The target is the CheW-like domain of the chemotaxis protein CheA from Cereibacter sphaeroides.

Target sequence: VLDGMVVDVGGQTMVVPVSAIVETLRPRPADIHVLGSGDQVVAIRGSLVPIVDCGSIFGFRAPVRSYEESVLLLVETARQKLCALVVDTIHDQRQVVIKGLENGYGRIPGVAAATILGDGRIALIIAPEEAVDIGTS

Starting antibody Fv, with the heavy chain (HC) and light chain (LC) each numbered sequentially: VH: QVQLQQWGAGLLKPSETLSLTCAVYGGSFSGHYLSWIRQPPGKGLEWIGEINSEGITNYNPSLKSRVTMSVDTSKNQFSLKVSSVTAADTAVYFCARQRKRKNGEVVWGKGTTVTVSS VL: QSVLTQPPSASGTPGQRVSISCSGSSSKEGYPPVWWYQQLPGTAPKLLIFNAFKRPSGVPDRFSGSKSGTSASLAISGLRSEDEADYYCAAVDLASFTEVFGTGTKVTVL

The predicted pose of the binder on its target:
């Protein structure tokens, strides 16, 4: 059983472990900065935090061009590194039952497991550290 | 550059066991899936299965009862066996190496033609 | 088990745009990431598109991927005679985490 935030990314239901989430936010355009490398960051309380677009890294949709309609999930990895994950919408927080870990683990980069929701939809559980590594490398 | 070379017996009689080997040059097994794919004459691609460097396998359910894959990390080789072959197993067999954490990195072998006589 | 369906053929004249669809048979599979492969006659497949939209290094930008709902597409713009080949989509079956190839599309350049 996992305490998770149920989100939508490009039409795919996903779950972000609540234990990794520091906060949720909708950024102002003024807080978004493009570095010389082309990488995007968000300013949060005086820190520049890398942005990782979940739709892009998983291939569920094209990268967003504007964050005005997006939600950012500020996550902290085990190495205490902060990152802002872009999701399309947040539905709710619930407990989910993890299923199917033994086969296919790592087959979809950044996905730790899957679960079946009460309505029969398959939800993919994000591995936050791996998703951050994919998005920032 | 990473290259895959594959070999094995190309002509079999029904009920024999197909056995193919693939060697990886210029790269490692760690952090990768090692897979076999086949293509019957004039038909499409069919994924057979995959194995990692630790020997953990995942097989196509329709073939699982007849398929065994293995890995020899000391030789940088992995192998496919398909038992109890029939004419339906006639195909070109490809090996491939795919990076676990980055889907854009895949390398294919050149293929081995296997014919099961009637 | 999931099936990825493609049209059996597509054609165009040099310089035109050709699109190939790839659709799953089950709505409960979600929206898995799709790879696209090109297979020239007598050769192994070559990866053109991964994660539905991205090109590996060395693949021309006239190859592009898109996705709408449960369907994915490969587009070839500026069609050339060397693009005559078989094209396959591929995806991971989300229920079993096994790989599935599409039925294949033969592209003919007229």
């Amino acid at each position: 059983v996992l305490d998770g935030m149920v989100v939508d990314v490009g039409g795919q239901t996903m779950v972000v472990p609540v234990s990794a989430i520091v906060e949720t936010l909708r950024p102002r355009p003024a807080d978004i900065h493009v570095l010389g490398s082309g990488d995007q960051v968000v300013a949060i309380r005086g820190s520049l935090v890398p942005i990782v677009d979940c739709g892009s890294i998983f291939g569920f949709r094209a990268p967003v061009r504007s964050y005005e309609e997006s939600v950012l999930l500020l996550v902290e990895t085990a190495r205490q590194k902060l990152c802002a994950l872009v999701v399309d919408t947040i539905h709710d927080q619930r407990q989910v039952v993890i299923k199917g870990l033994e086969n296919g683990y790592g087959r979809i980069p950044g996905v730790a497991a899957a679960t079946i929701l009460g309505d029969g939809r398959i939800a993919l559980i994000i591995a936050p550290e791996e998703a951050v590594d994919i998005g920032t490398s | 550059q990473v290259q895959l070379q594959q070999w094995g017996a190309g002509l079999l009689k029904p009920s024999e066991t197909l056995s193919l080997t693939c060697a990886v040059y210029g790269g490692s097994f760690s952090g990768h899936y090692l897979s076999w794919i086949r293509q019957p004459p004039g038909k499409g691609l069919e994924w057979i299965g995959e194995i990692n460097s630790e020997g953990i396998t995942n097989y196509n359910p329709s073939l699982k009862s007849r398929v065994t894959m293995s890995v020899d990390t000391s030789k940088n080789q992995f192998s496919l066996k398909v038992s109890s072959v029939t004419a339906a197993d006639t195909a070109v067999y490809f090996c491939a190496r795919q990076r676990k954490r980055k889907n854009g990195e895949v390398v294919w072998g050149k293929g081995t033609t296997v014919t099961v006589s009637s | 088990q999931s099936v990825l369906t493609q049209p059996p053929s597509a054609s165009g004249t040099p310089g035109q745009r050709v699109s190939i669809s790839c659709s799953g048979s089950s709505s409960k599979e979600g929206y898995p990431p799709v790879w696209w492969y090109q297979q020239l006659p007598g050769t192994a497949p070559k990866l053109l598109i991964f994660n539905a939209f991205k090109r590996p290094s060395g693949v021309p930008d006239r190859f592009s991927g898109s996705k709408s709902g449960t369907s994915a597409s490969l587009a070839i713009s500026g069609l050339r005679s060397e693009d005559e080949a078989d094209y396959y989509c591929a995806a991971v079956d989300l229920a079993s985490f096994t790989e599935v190839f599409g039925t294949g599309t033969k592209v003919t350049v007229l």

All structures and effects described here come from computational prediction of the interface, and none is measured.

The first candidate carries LC N51->L in CDR-L2, and predicted affinity rises over the starting design. The asparagine donates a hydrogen bond to the backbone of target I57, whereas the leucine only grazes target I57, F58 and G59. A nonpolar side chain may suit this hydrophobic stretch, but such light contact hardly explains the gain. This candidate becomes the reference, the best design so far, on which the next is built and against which it is judged.

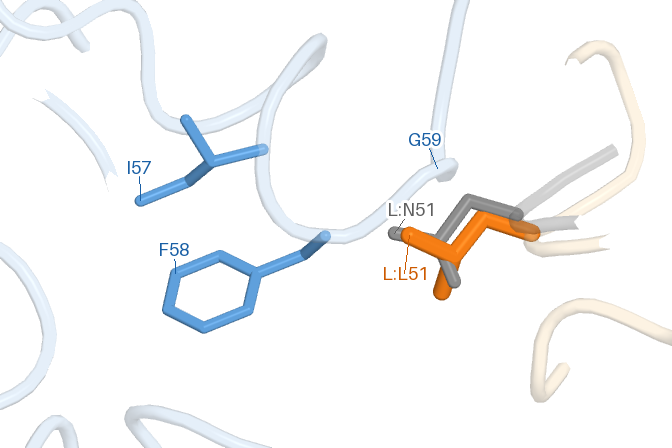
LC N51->L beside target I57, F58 and G59, with the old side chain in gray, the new one in orange and target residues in blue. Only one of the repeated predictions is pictured each time, with dashes for its possible hydrogen bonds; the text counts only contacts that most of the models share.

HC Y33->L + LC V92->Q, in CDR-H1 and CDR-L3, is predicted to be harmless but no improvement. HC Y33 lies against target G106 and R107 and hydrogen-bonds to the backbone of both, while leucine retains only packing with R107. LC Q92 gives up the valine's contact with target I108, but reaches target G106 and bonds to the R107 backbone. One chain may thus replace part of what the other loses. Neither mutation is kept.

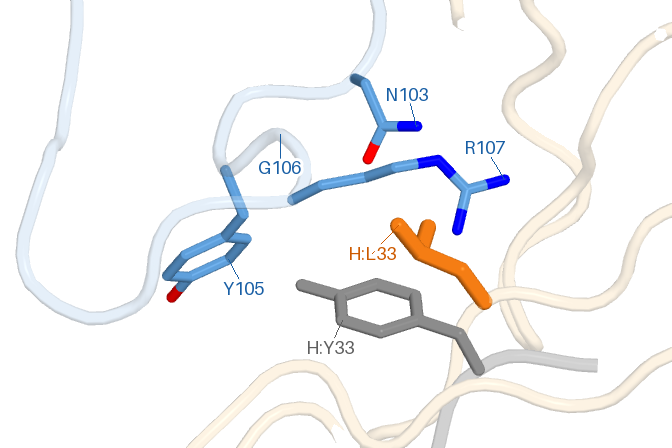
HC Y33->L with target N103, Y105, G106 and R107.

HC N103->S + LC V92->I, in CDR-H3 and CDR-L3, gives a predicted gain. HC N103 rests on target P109, and the serine has no lasting contact in its place. LC I92 meets target R107 and I108 as the valine does, and nearby LC F97 now also packs against R107. The extra carbon of isoleucine may fill this space more snugly, although the effects of the two mutations cannot be separated. Both enter the reference.

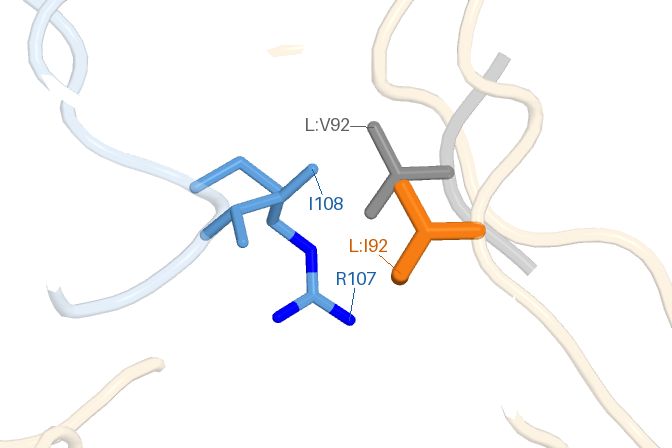
LC V92->I next to target R107 and I108.

With HC K100->D + LC P33->L, in CDR-H3 and CDR-L1, predicted affinity falls sharply. In the reference, HC K100 only brushes target P109, while LC P33 sits against target F58, G59 and F60. The mutant cannot be placed on the target with confidence, so there are no new contacts to interpret. Reversing a charge or removing a rigid proline could each disturb a loop, and the pair does not reveal which matters. The reference is unchanged.

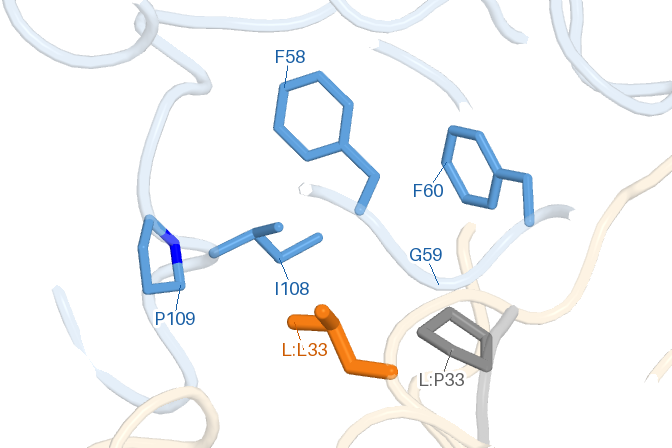
LC P33->L with target F58, G59, F60, I108 and P109.

LC G30->Q + LC P32->A, both in CDR-L1, is expected to enhance affinity. The glycine makes only marginal contact with target Q12, whereas glutamine lies along target I122 and hydrogen-bonds to its backbone. LC A32 settles against target F60, which the proline scarcely reaches. The binder also shifts, gaining a hydrogen bond from HC Q98 to target R107 while losing heavy-chain packing on target Y105 and the salt bridge from HC R101 to target D133. A new anchor on the target strand plausibly contributes, though the credit belongs to the pair. Both mutations are carried forward.

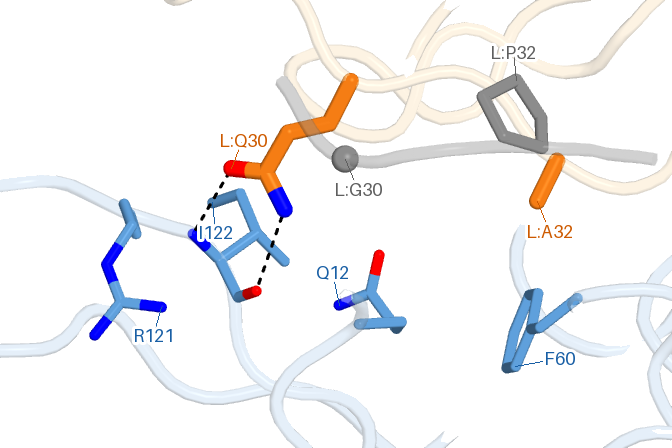
LC G30->Q + LC P32->A with target Q12, F60, R121 and I122.

HC H32->Y in CDR-H1 is predicted to be harmful. Neither residue holds a steady contact with the target, so the effect is probably indirect. The adjacent HC Y33 loses its packing and hydrogen bond with target G106 and bonds to the backbone of target Y105 instead, which suggests that the larger ring repositions its neighbour. The histidine stays.

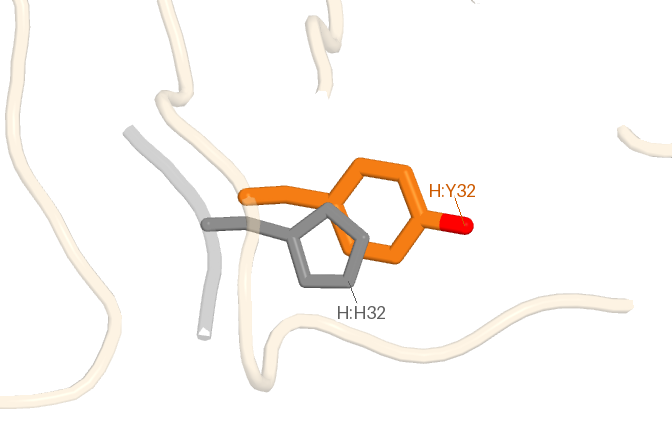
HC H32->Y, with no target residue near enough to be drawn.

LC P33->L, made alone in CDR-L1, is predicted to be helpful. In the current reference the proline only skims target F58, R107 and I108. Leucine packs against F58 and I108 and forms a backbone-to-backbone hydrogen bond with F58, and the salt bridge from HC R101 to target D133 returns. Proline lacks an amide hydrogen and restricts the backbone, so its removal may let the loop fit this surface better. The earlier loss with this mutation may therefore stem from HC K100->D, although CDR-L1 has changed in the meantime. LC L33 joins the reference.

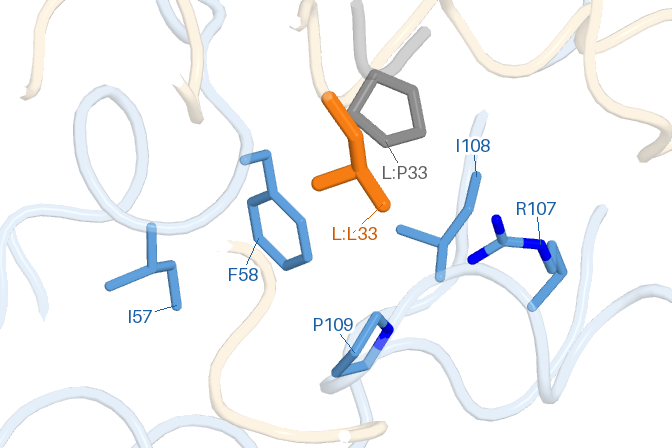
LC P33->L among target I57, F58, R107, I108 and P109.

LC K28->D + LC F53->H, in CDR-L1 and CDR-L2, brings a predicted loss. LC K28 has no stable partner on the target, and the aspartate comes just within reach of target R121 without forming a salt bridge. LC F53 lies against target R61 and A62, while histidine moves to A62 and P63 and hydrogen-bonds to target S56. Elsewhere, HC R101 loses its salt bridge to target E130, and HC Y33 its packing with target R107. These losses may outweigh the new contacts, but neither mutation can be blamed alone, and both are dropped.

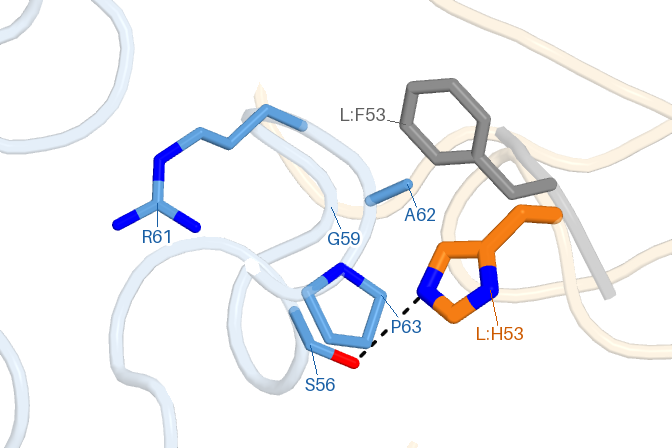
LC F53->H with target S56, G59, R61, A62 and P63.

LC L33->A in CDR-L1 leaves predicted affinity about the same. The leucine's packing with target F58 and I108 and its backbone hydrogen bond give way to a faint contact with F58. Since losing these costs so little, the advantage of leucine over proline may owe more to backbone freedom than to any particular contact. The reference retains leucine.

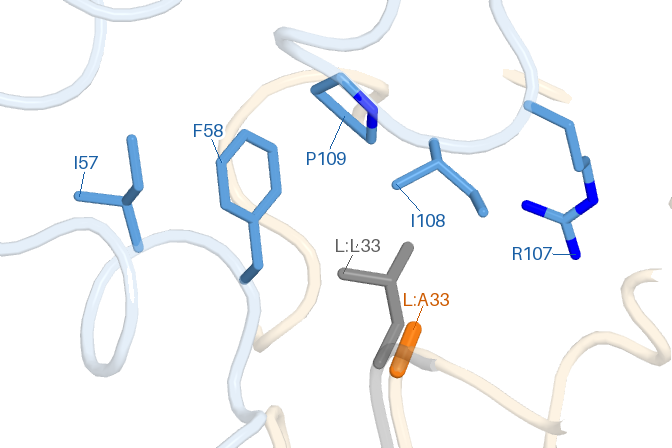
LC L33->A among target I57, F58, R107, I108 and P109.

LC Q30->N, also in CDR-L1, is expected to reduce affinity. In the reference, glutamine hydrogen-bonds to target Q12 and to the backbone of target I122, and lies against R121 and I122. Asparagine keeps only the bond to Q12. It offers the same amide on a side chain one carbon shorter, so reach appears to be what matters. The glutamine remains.

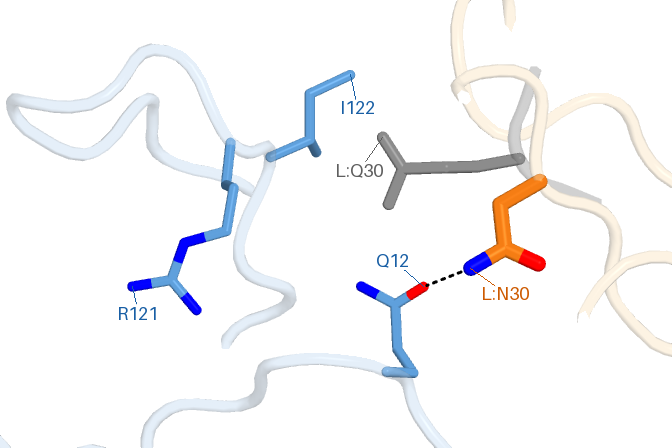
LC Q30->N beside target Q12, R121 and I122.

LC Q30->Y + LC Y31->F, at adjacent CDR-L1 positions, produces a large predicted loss. A bulky ring replaces the flexible amide that links target Q12 and I122, and LC Y31, which only lightly touches target F60, loses its hydroxyl. No reliable arrangement of the complex emerges. Losing the glutamine is a plausible cause, given the asparagine result, but a role for the hydroxyl cannot be excluded. The pair is discarded.

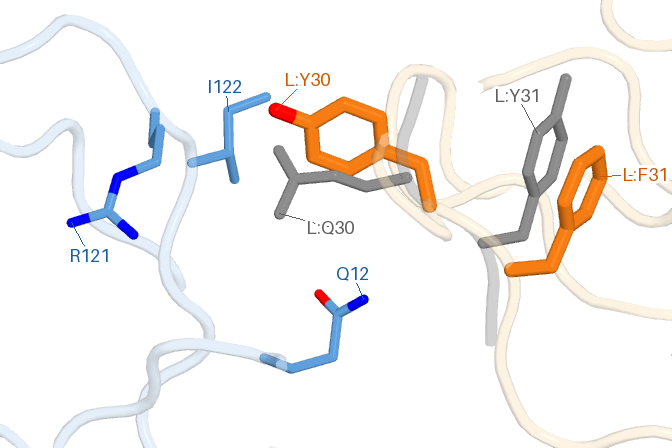
LC Q30->Y + LC Y31->F with target Q12, R121 and I122.

For LC I92->Y in CDR-L3, predicted affinity falls steeply. Tyrosine contacts target R107 and I108 just as isoleucine does, so its own partners do not explain the result. However, the hydrogen bonds from HC Q98 to target R107 and from LC Q30 to target Q12 disappear, as does the salt bridge from HC R101 to target D133, while CDR-H2 gains contacts with target E102 and Y105. The ring may be too large for the site and push the binder out of register. Isoleucine is retained.

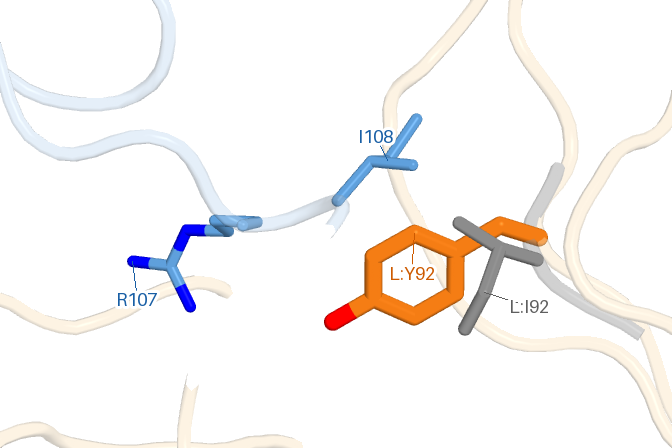
LC I92->Y next to target R107 and I108.

LC L51->N, which restores the starting residue in CDR-L2, is predicted to be roughly neutral. Leucine by now packs against target F58 and G59, and asparagine trades this for its original hydrogen bond to the backbone of target I57. The two interactions seem about equivalent here, so the early benefit of leucine probably depends on the surrounding sequence, which has since changed. The reference keeps leucine.

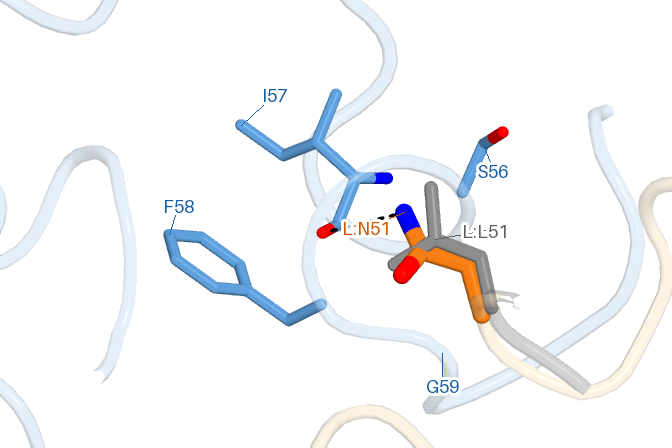
LC L51->N beside target S56, I57, F58 and G59.

LC E99->D in CDR-L3 is predicted to be harmful. Both acids form a salt bridge with target R107, but with aspartate the arginine loses its packing with HC Y33 and its hydrogen bond with HC Q98, and meets HC W47 and HC N58 instead. The shorter side chain may draw R107 into a less favorable position. The glutamate stays.

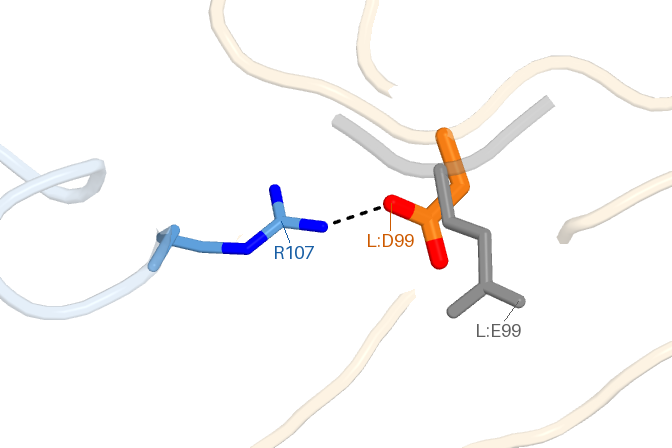
LC E99->D with target R107.

The best design overall is the reference established by the single mutation LC P33->L. It carries HC N103->S + LC G30->Q + LC P32->A + LC P33->L + LC N51->L + LC V92->I. Its interface is modelled with confidence, and its predicted gain over the starting design is large.

Final sequence: VH: QVQLQQWGAGLLKPSETLSLTCAVYGGSFSGHYLSWIRQPPGKGLEWIGEINSEGITNYNPSLKSRVTMSVDTSKNQFSLKVSSVTAADTAVYFCARQRKRKSGEVVWGKGTTVTVSS VL: QSVLTQPPSASGTPGQRVSISCSGSSSKEQYALVWWYQQLPGTAPKLLIFLAFKRPSGVPDRFSGSKSGTSASLAISGLRSEDEADYYCAAIDLASFTEVFGTGTKVTVL

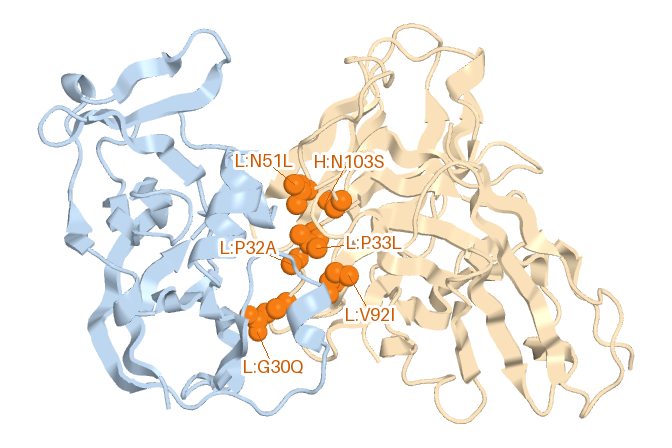
The whole final complex, with the target in pale blue, the binder in pale orange and side chains that differ from the start as orange spheres.

The predictions favor a binder that encloses target R107. HC E50 and LC E99 supply salt bridges, with glutamate preferred to aspartate at LC 99, while HC Q98 adds a hydrogen bond and HC Y33 holds the backbone of target G106 and R107. Beside them, LC 92 suits a medium-sized side chain such as isoleucine, lying against target R107 and I108. A second anchor comes from LC 30, where glutamine has the length and polarity to link target Q12 and I122.

Around these anchors, the modelled interface is largely nonpolar. LC A32, LC L33 and LC L51 cover target F58 to F60, LC F53 rests on target R61 and A62, and LC L94 and LC F97 meet the patch around target L124, although these last two are never varied. LC 33 accepts leucine or alanine, and LC 51 leucine or asparagine in the final setting. HC R101 adds salt bridges to target E130 and D133. The predictions argue against proline at LC 33 in the remodelled loop, a shorter amide at LC 30, and tyrosine at LC 92 or HC 32. They also disfavor HC K100->D, LC K28->D, LC F53->H, LC Q30->Y and LC Y31->F, with less certainty because each is seen only as part of a pair.